Nanobody swaps against a TGS domain-containing protein

The target is a TGS domain-containing protein from Bacilli: MGRINVKFPDGAEKQFDAGVTTEAIAKSISPSLAKRSVAGKFNDQIVDYRQPLTTDGSIGLIAADSEDGFNVLRQTAAQVLANAVKQ

The starting nanobody, numbered sequentially along its chain: QVQLQESGGGLVQAGGSLTLSCAVSGLTFSNYAMGWFRQAPGKEREFVAAITARIGSTYYTDSVKGRFTISRDNAKNTVFLQMNSLKPEDTAVYYCAALHVYFDPSSSDPRMYEYWGQGTQVTVSS

Predicted structure:
Amino acid sequence: MGRINVKFPDGAEKQFDAGVTTEAIAKSISPSLAKRSVAGKFNDQIVDYRQPLTTDGSIGLIAADSEDGFNVLRQTAAQVLANAVKQ
Amino acid sequence: QVQLQESGGGLVQAGGSLTLSCAVSGLTFSNYAMGWFRQAPGKEREFVAAITARIGSTYYTDSVKGRFTISRDNAKNTVFLQMNSLKPEDTAVYYCAALHVYFDPSSSDPRMYEYWGQGTQVTVSS
């Protein structure tokens, strides 16, 4: 598994191992940023916080309070509820 | 304690100009993109302009392009909105807001912005 180049909105680039998640990227910057975010927009596609990133691309964090963040949280809550019902 | 404090609002005749300022304290200013939003009575808060922290790229809503200029002075922790050729429809409370540079700034969504000022009234009379 190779390395990927990730470009942030204000132009900074960093390398990560392929398979890195948005959560891991956010935590690598600061734990407080990780707490504020719930998803990433990778190459203009919203990706789940735990989705592995395997290609070069641009990423921006998505705030929990935003419309996109709210939609991600709603989808995550539905998945957790579905899993709890099966148990 | 993070504070964003707008100033420079007031009453101006159509065709006139105003400069809004927003002084920022309690954060590392170079880590934040800055935006201006406005809210007219009975309307939702709308995006006006934004400027990135390091590159200084600027974004404007279509209705203000060519008339408004956003700028920032990182040494003074201040963001500015130069408003020229003002129209009555520019009448609103103007808010500055801050968004950490790692968050996606392409959204005009005010809910992405972490910190907000209290607003300054701009009134453009005909």

All structures and binding outcomes here come from computation, not from measurement.

Problem: The starting nanobody, which is the reference, has no reliable pose, so its CDR3 residues Phe103 and Asp104 have no defined partners. What does F103G+D104V do?

Solution: Computed binding goes down, and the reference stays. The variant has no reliable pose either, so contacts cannot explain the drop.

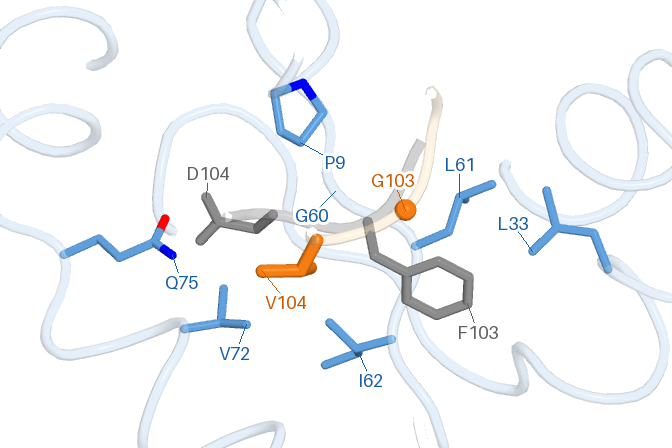
F103G+D104V near target Pro9, Leu33 and Leu61, with old side chains gray, new ones orange and target residues blue. Throughout, dashed lines are the polar contacts of just the one model drawn; the text counts only contacts that most of the models share.

Problem: The binder's His100, also in CDR3, has no defined partner either. What follows from H100D?

Solution: Computed binding goes up sharply, and this design becomes the reference. A credible pose appears, with Asp100 forming a salt bridge to Arg36 on a target helix. A negative charge suits that arginine better than histidine does and probably helps anchor the loop.

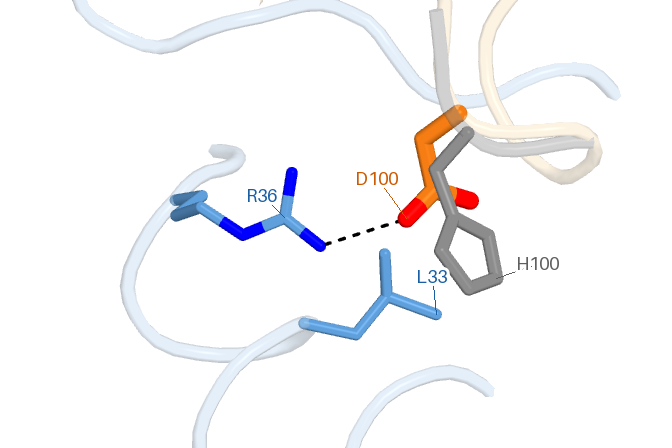
H100D with target Leu33 and Arg36.

Problem: The binder's Met112, in CDR3, rests against target Ile62, Ala63 and Ser66. How does M112Q fare?

Solution: It is predicted to weaken binding greatly and is dropped. Gln112 still touches Ala63 and Ser66 and hydrogen-bonds to the Ala63 backbone, but it leaves Ile62, and the binder's Asp104 stops packing against target Lys41. The new hydrogen bond apparently cannot make up for the lost nonpolar contact.

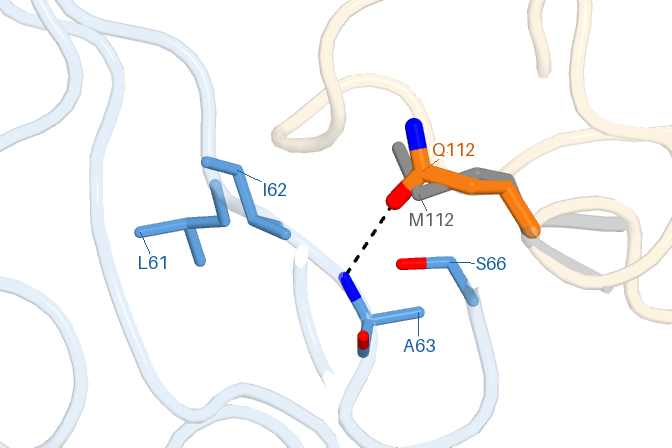
M112Q with target Ile62, Ala63 and Ser66.

Problem: In the reference, the binder's Phe103 lies against target Leu33, Arg36, Leu61 and Ala63. What happens with F103N?

Solution: Computed binding falls steeply, so Phe103 stays. No dependable pose remains. A small polar amide is probably a poor substitute for a ring covering this largely nonpolar patch between helix and strand.

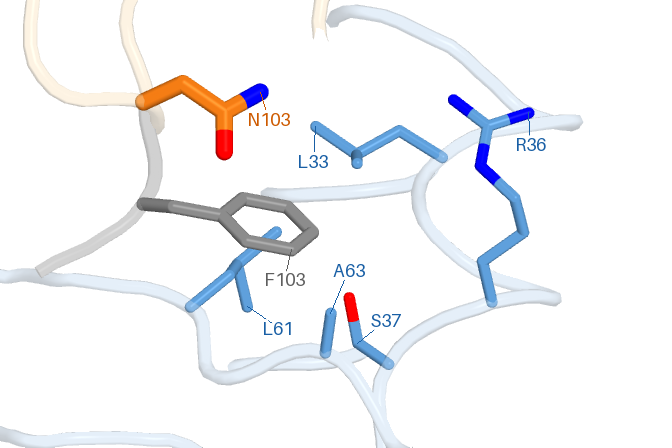
F103N with target Leu33, Arg36, Leu61 and Ala63.

Problem: The binder's Asp104 touches target Gly60 and Lys41, forms a salt bridge with that lysine, and shares a backbone hydrogen bond with Leu61. What is the effect of D104L?

Solution: The swap is predicted to weaken binding severely and is set aside. The pose becomes uncertain. Leucine keeps the backbone groups but cannot pair with a positive charge, which suggests the salt bridge matters.

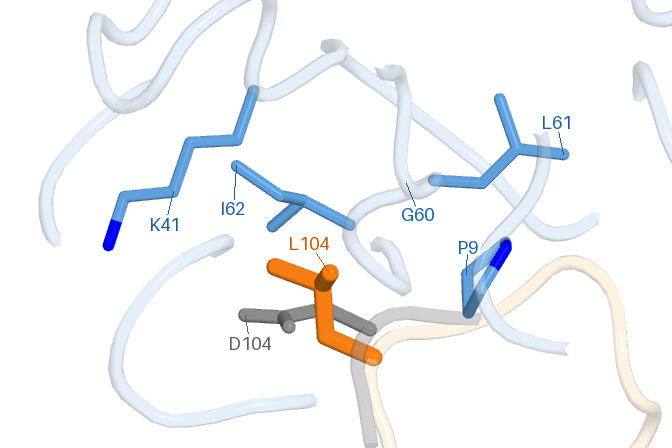
D104L with target Lys41, Gly60 and Leu61.

Problem: This round tries F103G alone, removing the binder ring that meets target Leu33, Arg36, Leu61 and Ala63. What results?

Solution: Computed binding goes far down, and the reference is unchanged. There is no longer a trustworthy pose. Glycine presumably leaves the patch uncovered and may also loosen the loop.

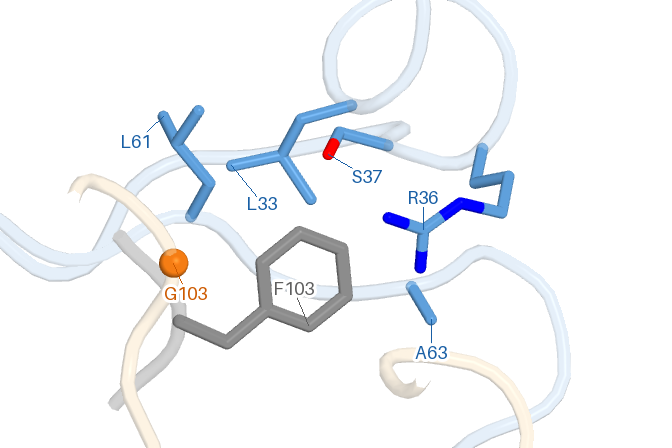
F103G with target Leu33, Arg36, Leu61 and Ala63.

Problem: The binder's Phe103 covers the target's Leu33 patch, while Asp104 pairs with target Lys41. How does F103H+D104N compare?

Solution: Together the swaps are predicted to weaken binding greatly, and neither is kept. The nanobody has no settled placement. Shapes are roughly preserved, but the ring becomes more polar and the acid loses its charge, and either change could be responsible.

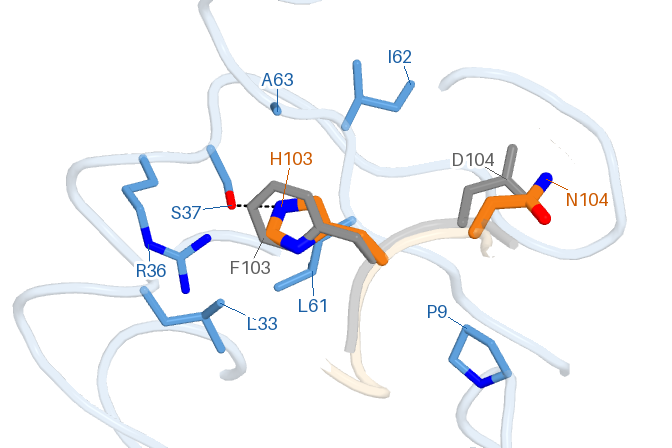
F103H+D104N with target Leu33, Arg36 and Leu61.

Problem: The binder's Ser30 in CDR1 and Ala53 in CDR2 only graze Asp10, in a target loop. What does S30L+A53S bring?

Solution: Computed binding goes up, and both swaps enter the reference. Neither new residue makes a lasting target contact, and the binder's Arg54 stops packing against Asp10. The contacts do not explain the gain, and neither swap can be credited alone.

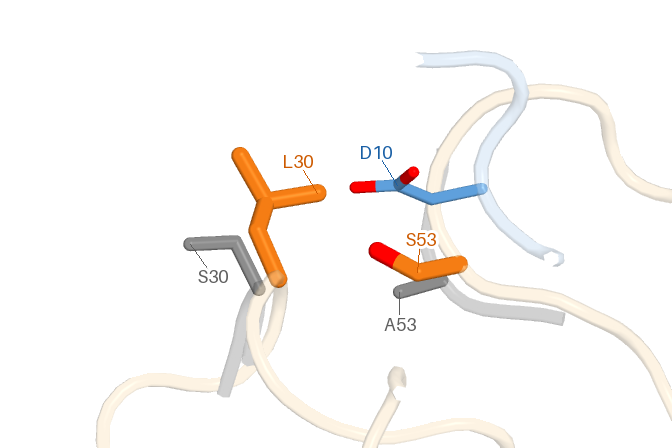
S30L+A53S with target Asp10.

Problem: The binder's Pro105, in CDR3, sits against target Pro9. What comes of P105W?

Solution: It is predicted to weaken binding, so proline stays. Trp105 still meets Pro9, but elsewhere the binder's Phe103 gains contact with target Ile62 while its Tyr102 stops packing on Leu61. Trading a compact, rigid residue for a bulky one may shift the loop.

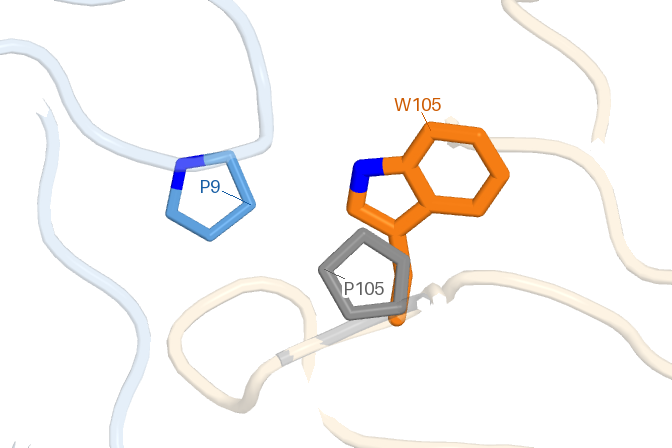
P105W with target Pro9.

Problem: This round returns to the binder's Met112, which lies on target Ile62, Ala63 and Ser66. What about M112L?

Solution: Computed binding drops heavily, and the swap is discarded. No reliable pose survives. Since polar glutamine and branched leucine both fare poorly, the site seems to favor methionine's combination of nonpolar character and slender, flexible shape.

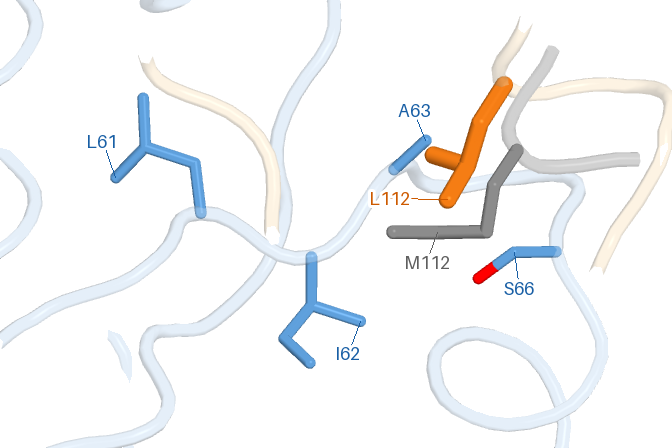
M112L with target Ile62, Ala63 and Ser66.

Problem: The binder's Tyr102, in CDR3, nestles among target Phe8, Ile29, Leu33 and Leu61, and its backbone hydrogen-bonds to that of Leu61. What does Y102R do?

Solution: A large fall in computed binding leaves the reference in place. The pose is no longer dependable. These target side chains are all hydrophobic, so placing a charge among them is likely to be costly.

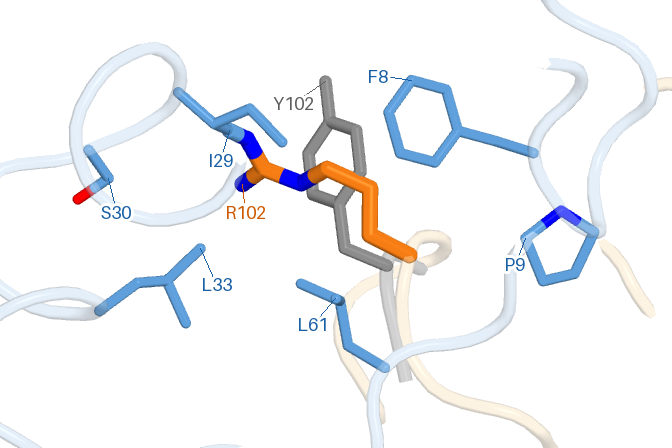
Y102R with target Phe8, Ile29, Leu33 and Leu61.

Problem: Y102F removes only the hydroxyl from the same binder tyrosine, amid target Phe8, Ile29, Leu33 and Leu61. How does it fare?

Solution: This too is predicted to weaken binding greatly, and Tyr102 stays. The pose is uncertain even with the ring retained. The hydroxyl therefore seems important, although the contacts reveal no partner for it and leave the result unexplained.

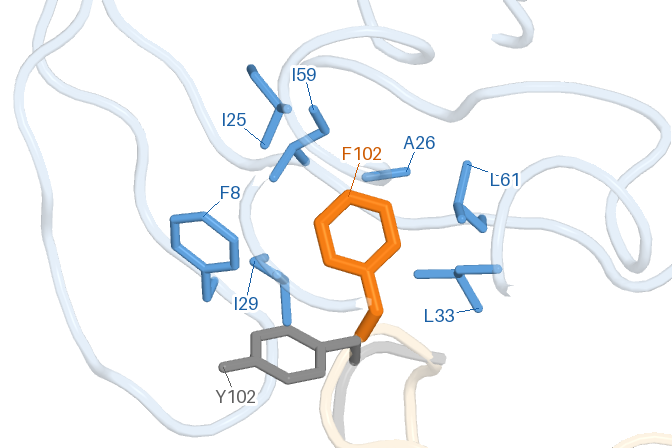
Y102F with target Phe8, Ile29, Leu33 and Leu61.

Problem: What happens when P105K puts a lysine where the binder's proline touches target Pro9?

Solution: Computed binding goes down sharply, and the swap is not kept. No convincing pose emerges. Tryptophan and lysine both lack proline's backbone constraint, so its job may be to shape the loop as well as to touch the target.

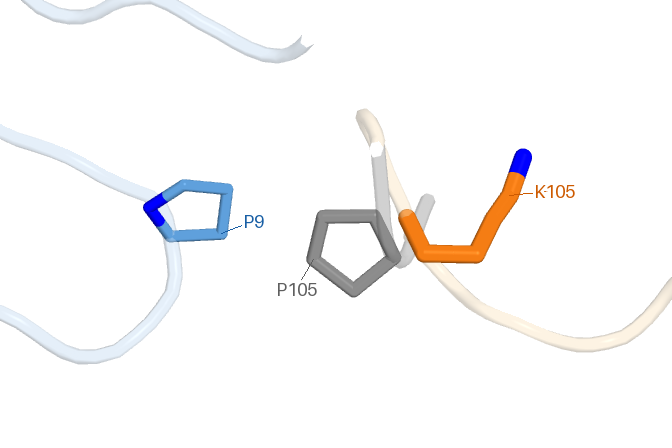
P105K with target Pro9.

Problem: The binder's Tyr102 sits by target Phe8, Ile29, Leu33 and Leu61, and its Phe103 by Leu33, Arg36, Ser37, Leu61 and Ala63. What follows from Y102K+F103M?

Solution: The pair is predicted to weaken binding severely, so the reference holds. The nanobody loses its defined placement. Both rings are gone and a charge faces hydrophobic residues, but this round cannot separate the effects of the swaps.

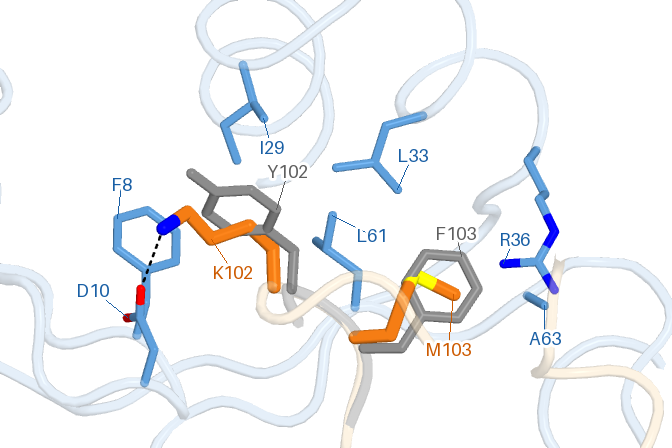
Y102K+F103M with target Phe8, Ile29, Leu33, Arg36 and Leu61.

Problem: The binder's Asp109, in CDR3, touches target Ser66 and hydrogen-bonds to the backbone of Glu67. What is the effect of D109V?

Solution: Computed binding goes down a long way, and aspartate stays. Val109 still touches Ser66, but the hydrogen bond disappears, as does the contact of the binder's Arg111 with Ser66. New contacts, from binder Thr52 to target Pro9 and binder Phe103 to Ile62, do not compensate. Valine's side chain cannot accept a hydrogen bond, which probably unsettles this edge.

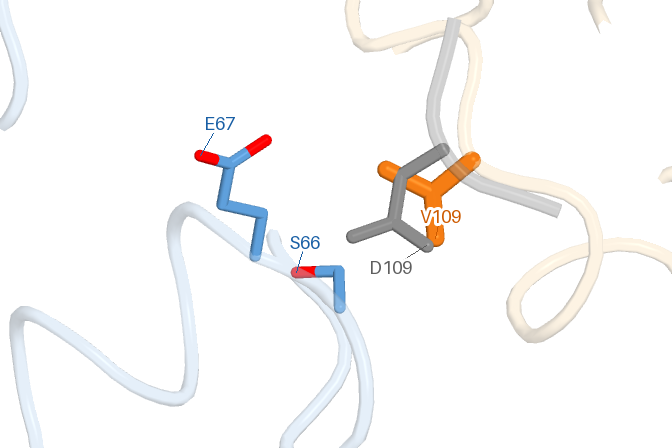
D109V with target Ser66 and Glu67.

Problem: The binder's Ser106, in CDR3, hydrogen-bonds to Lys41 on a target strand. How does S106H compare?

Solution: The swap is predicted to weaken binding and is left out. His106 makes no consistent target contact. The larger ring probably cannot place a hydrogen-bonding atom where serine's hydroxyl sits.

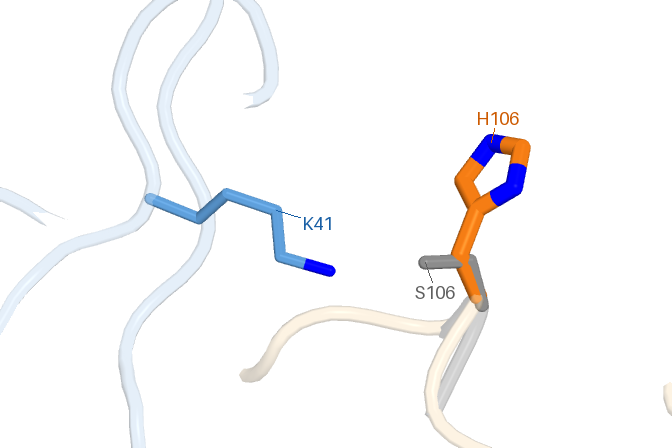
S106H with target Lys41.

Problem: The binder's Val101, in CDR3, rests against target Asp10. What does V101R bring?

Solution: Computed binding goes up, making this design the reference. Arg101 keeps the contact with Asp10 and adds a salt bridge. The likely benefit is that an acid formerly met by a nonpolar side chain gains an oppositely charged partner.

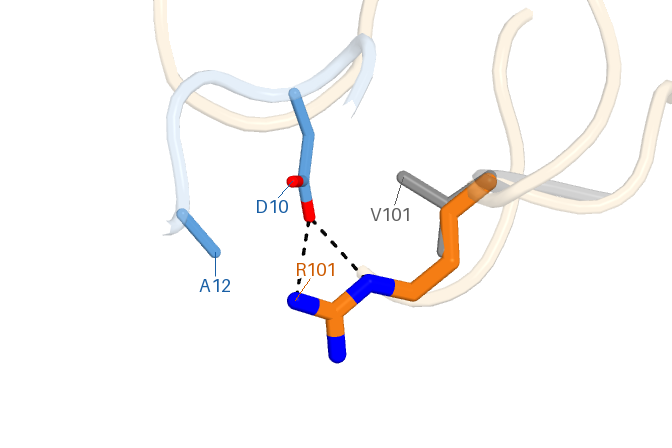
V101R with target Asp10 and Ala12.

Problem: The binder's Ser53 only brushes target Asp10, and its Asp100 forms a salt bridge with target Arg36. What results from S53R+D100E?

Solution: The combination is predicted to weaken binding greatly, and neither swap is kept. Arg53 packs against Asp10 and forms a salt bridge with it, Glu100 still pairs with Arg36, and the binder's Phe103 gains contact with Ile62. However, the binder's Arg54 loses its own bridge to Asp10, and its Ile55 leaves Asp10 and Gly11. Arg53 may displace its neighbors, or the longer glutamate may shift CDR3.

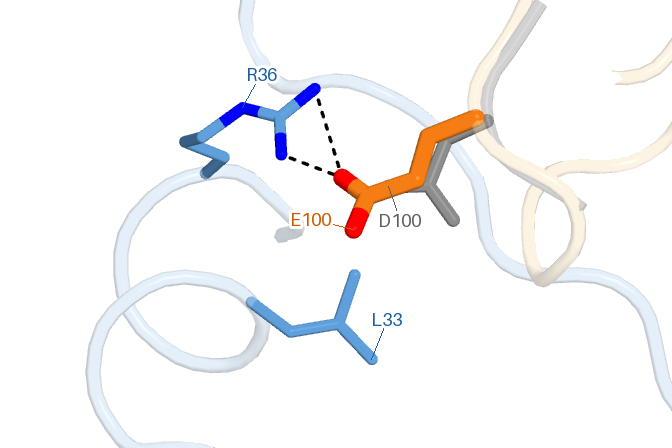
D100E with target Leu33 and Arg36.

The best design overall carries S30L+A53S+H100D+V101R. It has a confidently modelled interface and is predicted to bind far more strongly than the start: QVQLQESGGGLVQAGGSLTLSCAVSGLTFLNYAMGWFRQAPGKEREFVAAITSRIGSTYYTDSVKGRFTISRDNAKNTVFLQMNSLKPEDTAVYYCAALDRYFDPSSSDPRMYEYWGQGTQVTVSS

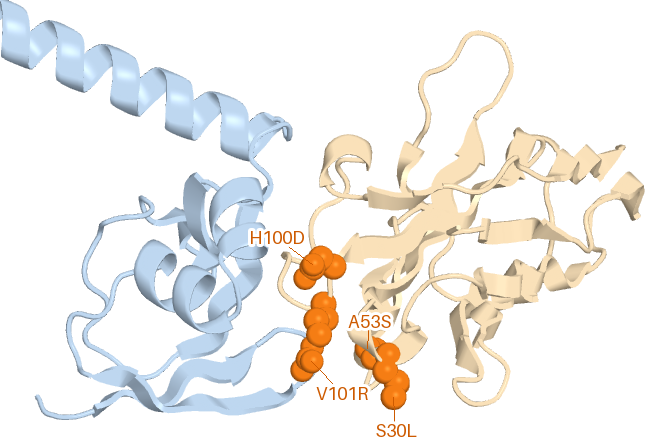
The whole final complex, with the target pale blue, the binder pale orange and side chains that differ from the start as orange spheres.

For this target, the predictions favor a CDR3 with a nonpolar center and matched charges around it. The binder's Tyr102 and Phe103 cover the target surface around Phe8, Ile29, Leu33, Leu61 and Ala63, while the backbones of Tyr102 and Asp104 hydrogen-bond to the Leu61 strand. Methionine suits binder position 112, against target Ile62, and proline suits 105, against Pro9.

Around that center, the predictions favor aspartate at binder position 100 for target Arg36, which the binder's Glu114 also pairs with. Target Lys41 is served by aspartate at 104 and serine at 106. Target Asp10 is met by arginines at 101 and 54, with the binder's Ile55 alongside. Aspartate is preferred to valine at 109, where it bonds to the Glu67 backbone despite the like charge nearby.

The predictions argue against small or polar replacements for Phe103, nonpolar replacements for Asp104 or Asp109, and bulkier residues at 105 or 106. Even the conservative Y102F and M112L lower computed binding sharply, and a new hydrogen bond or salt bridge is no assurance of a gain when existing contacts are lost with it.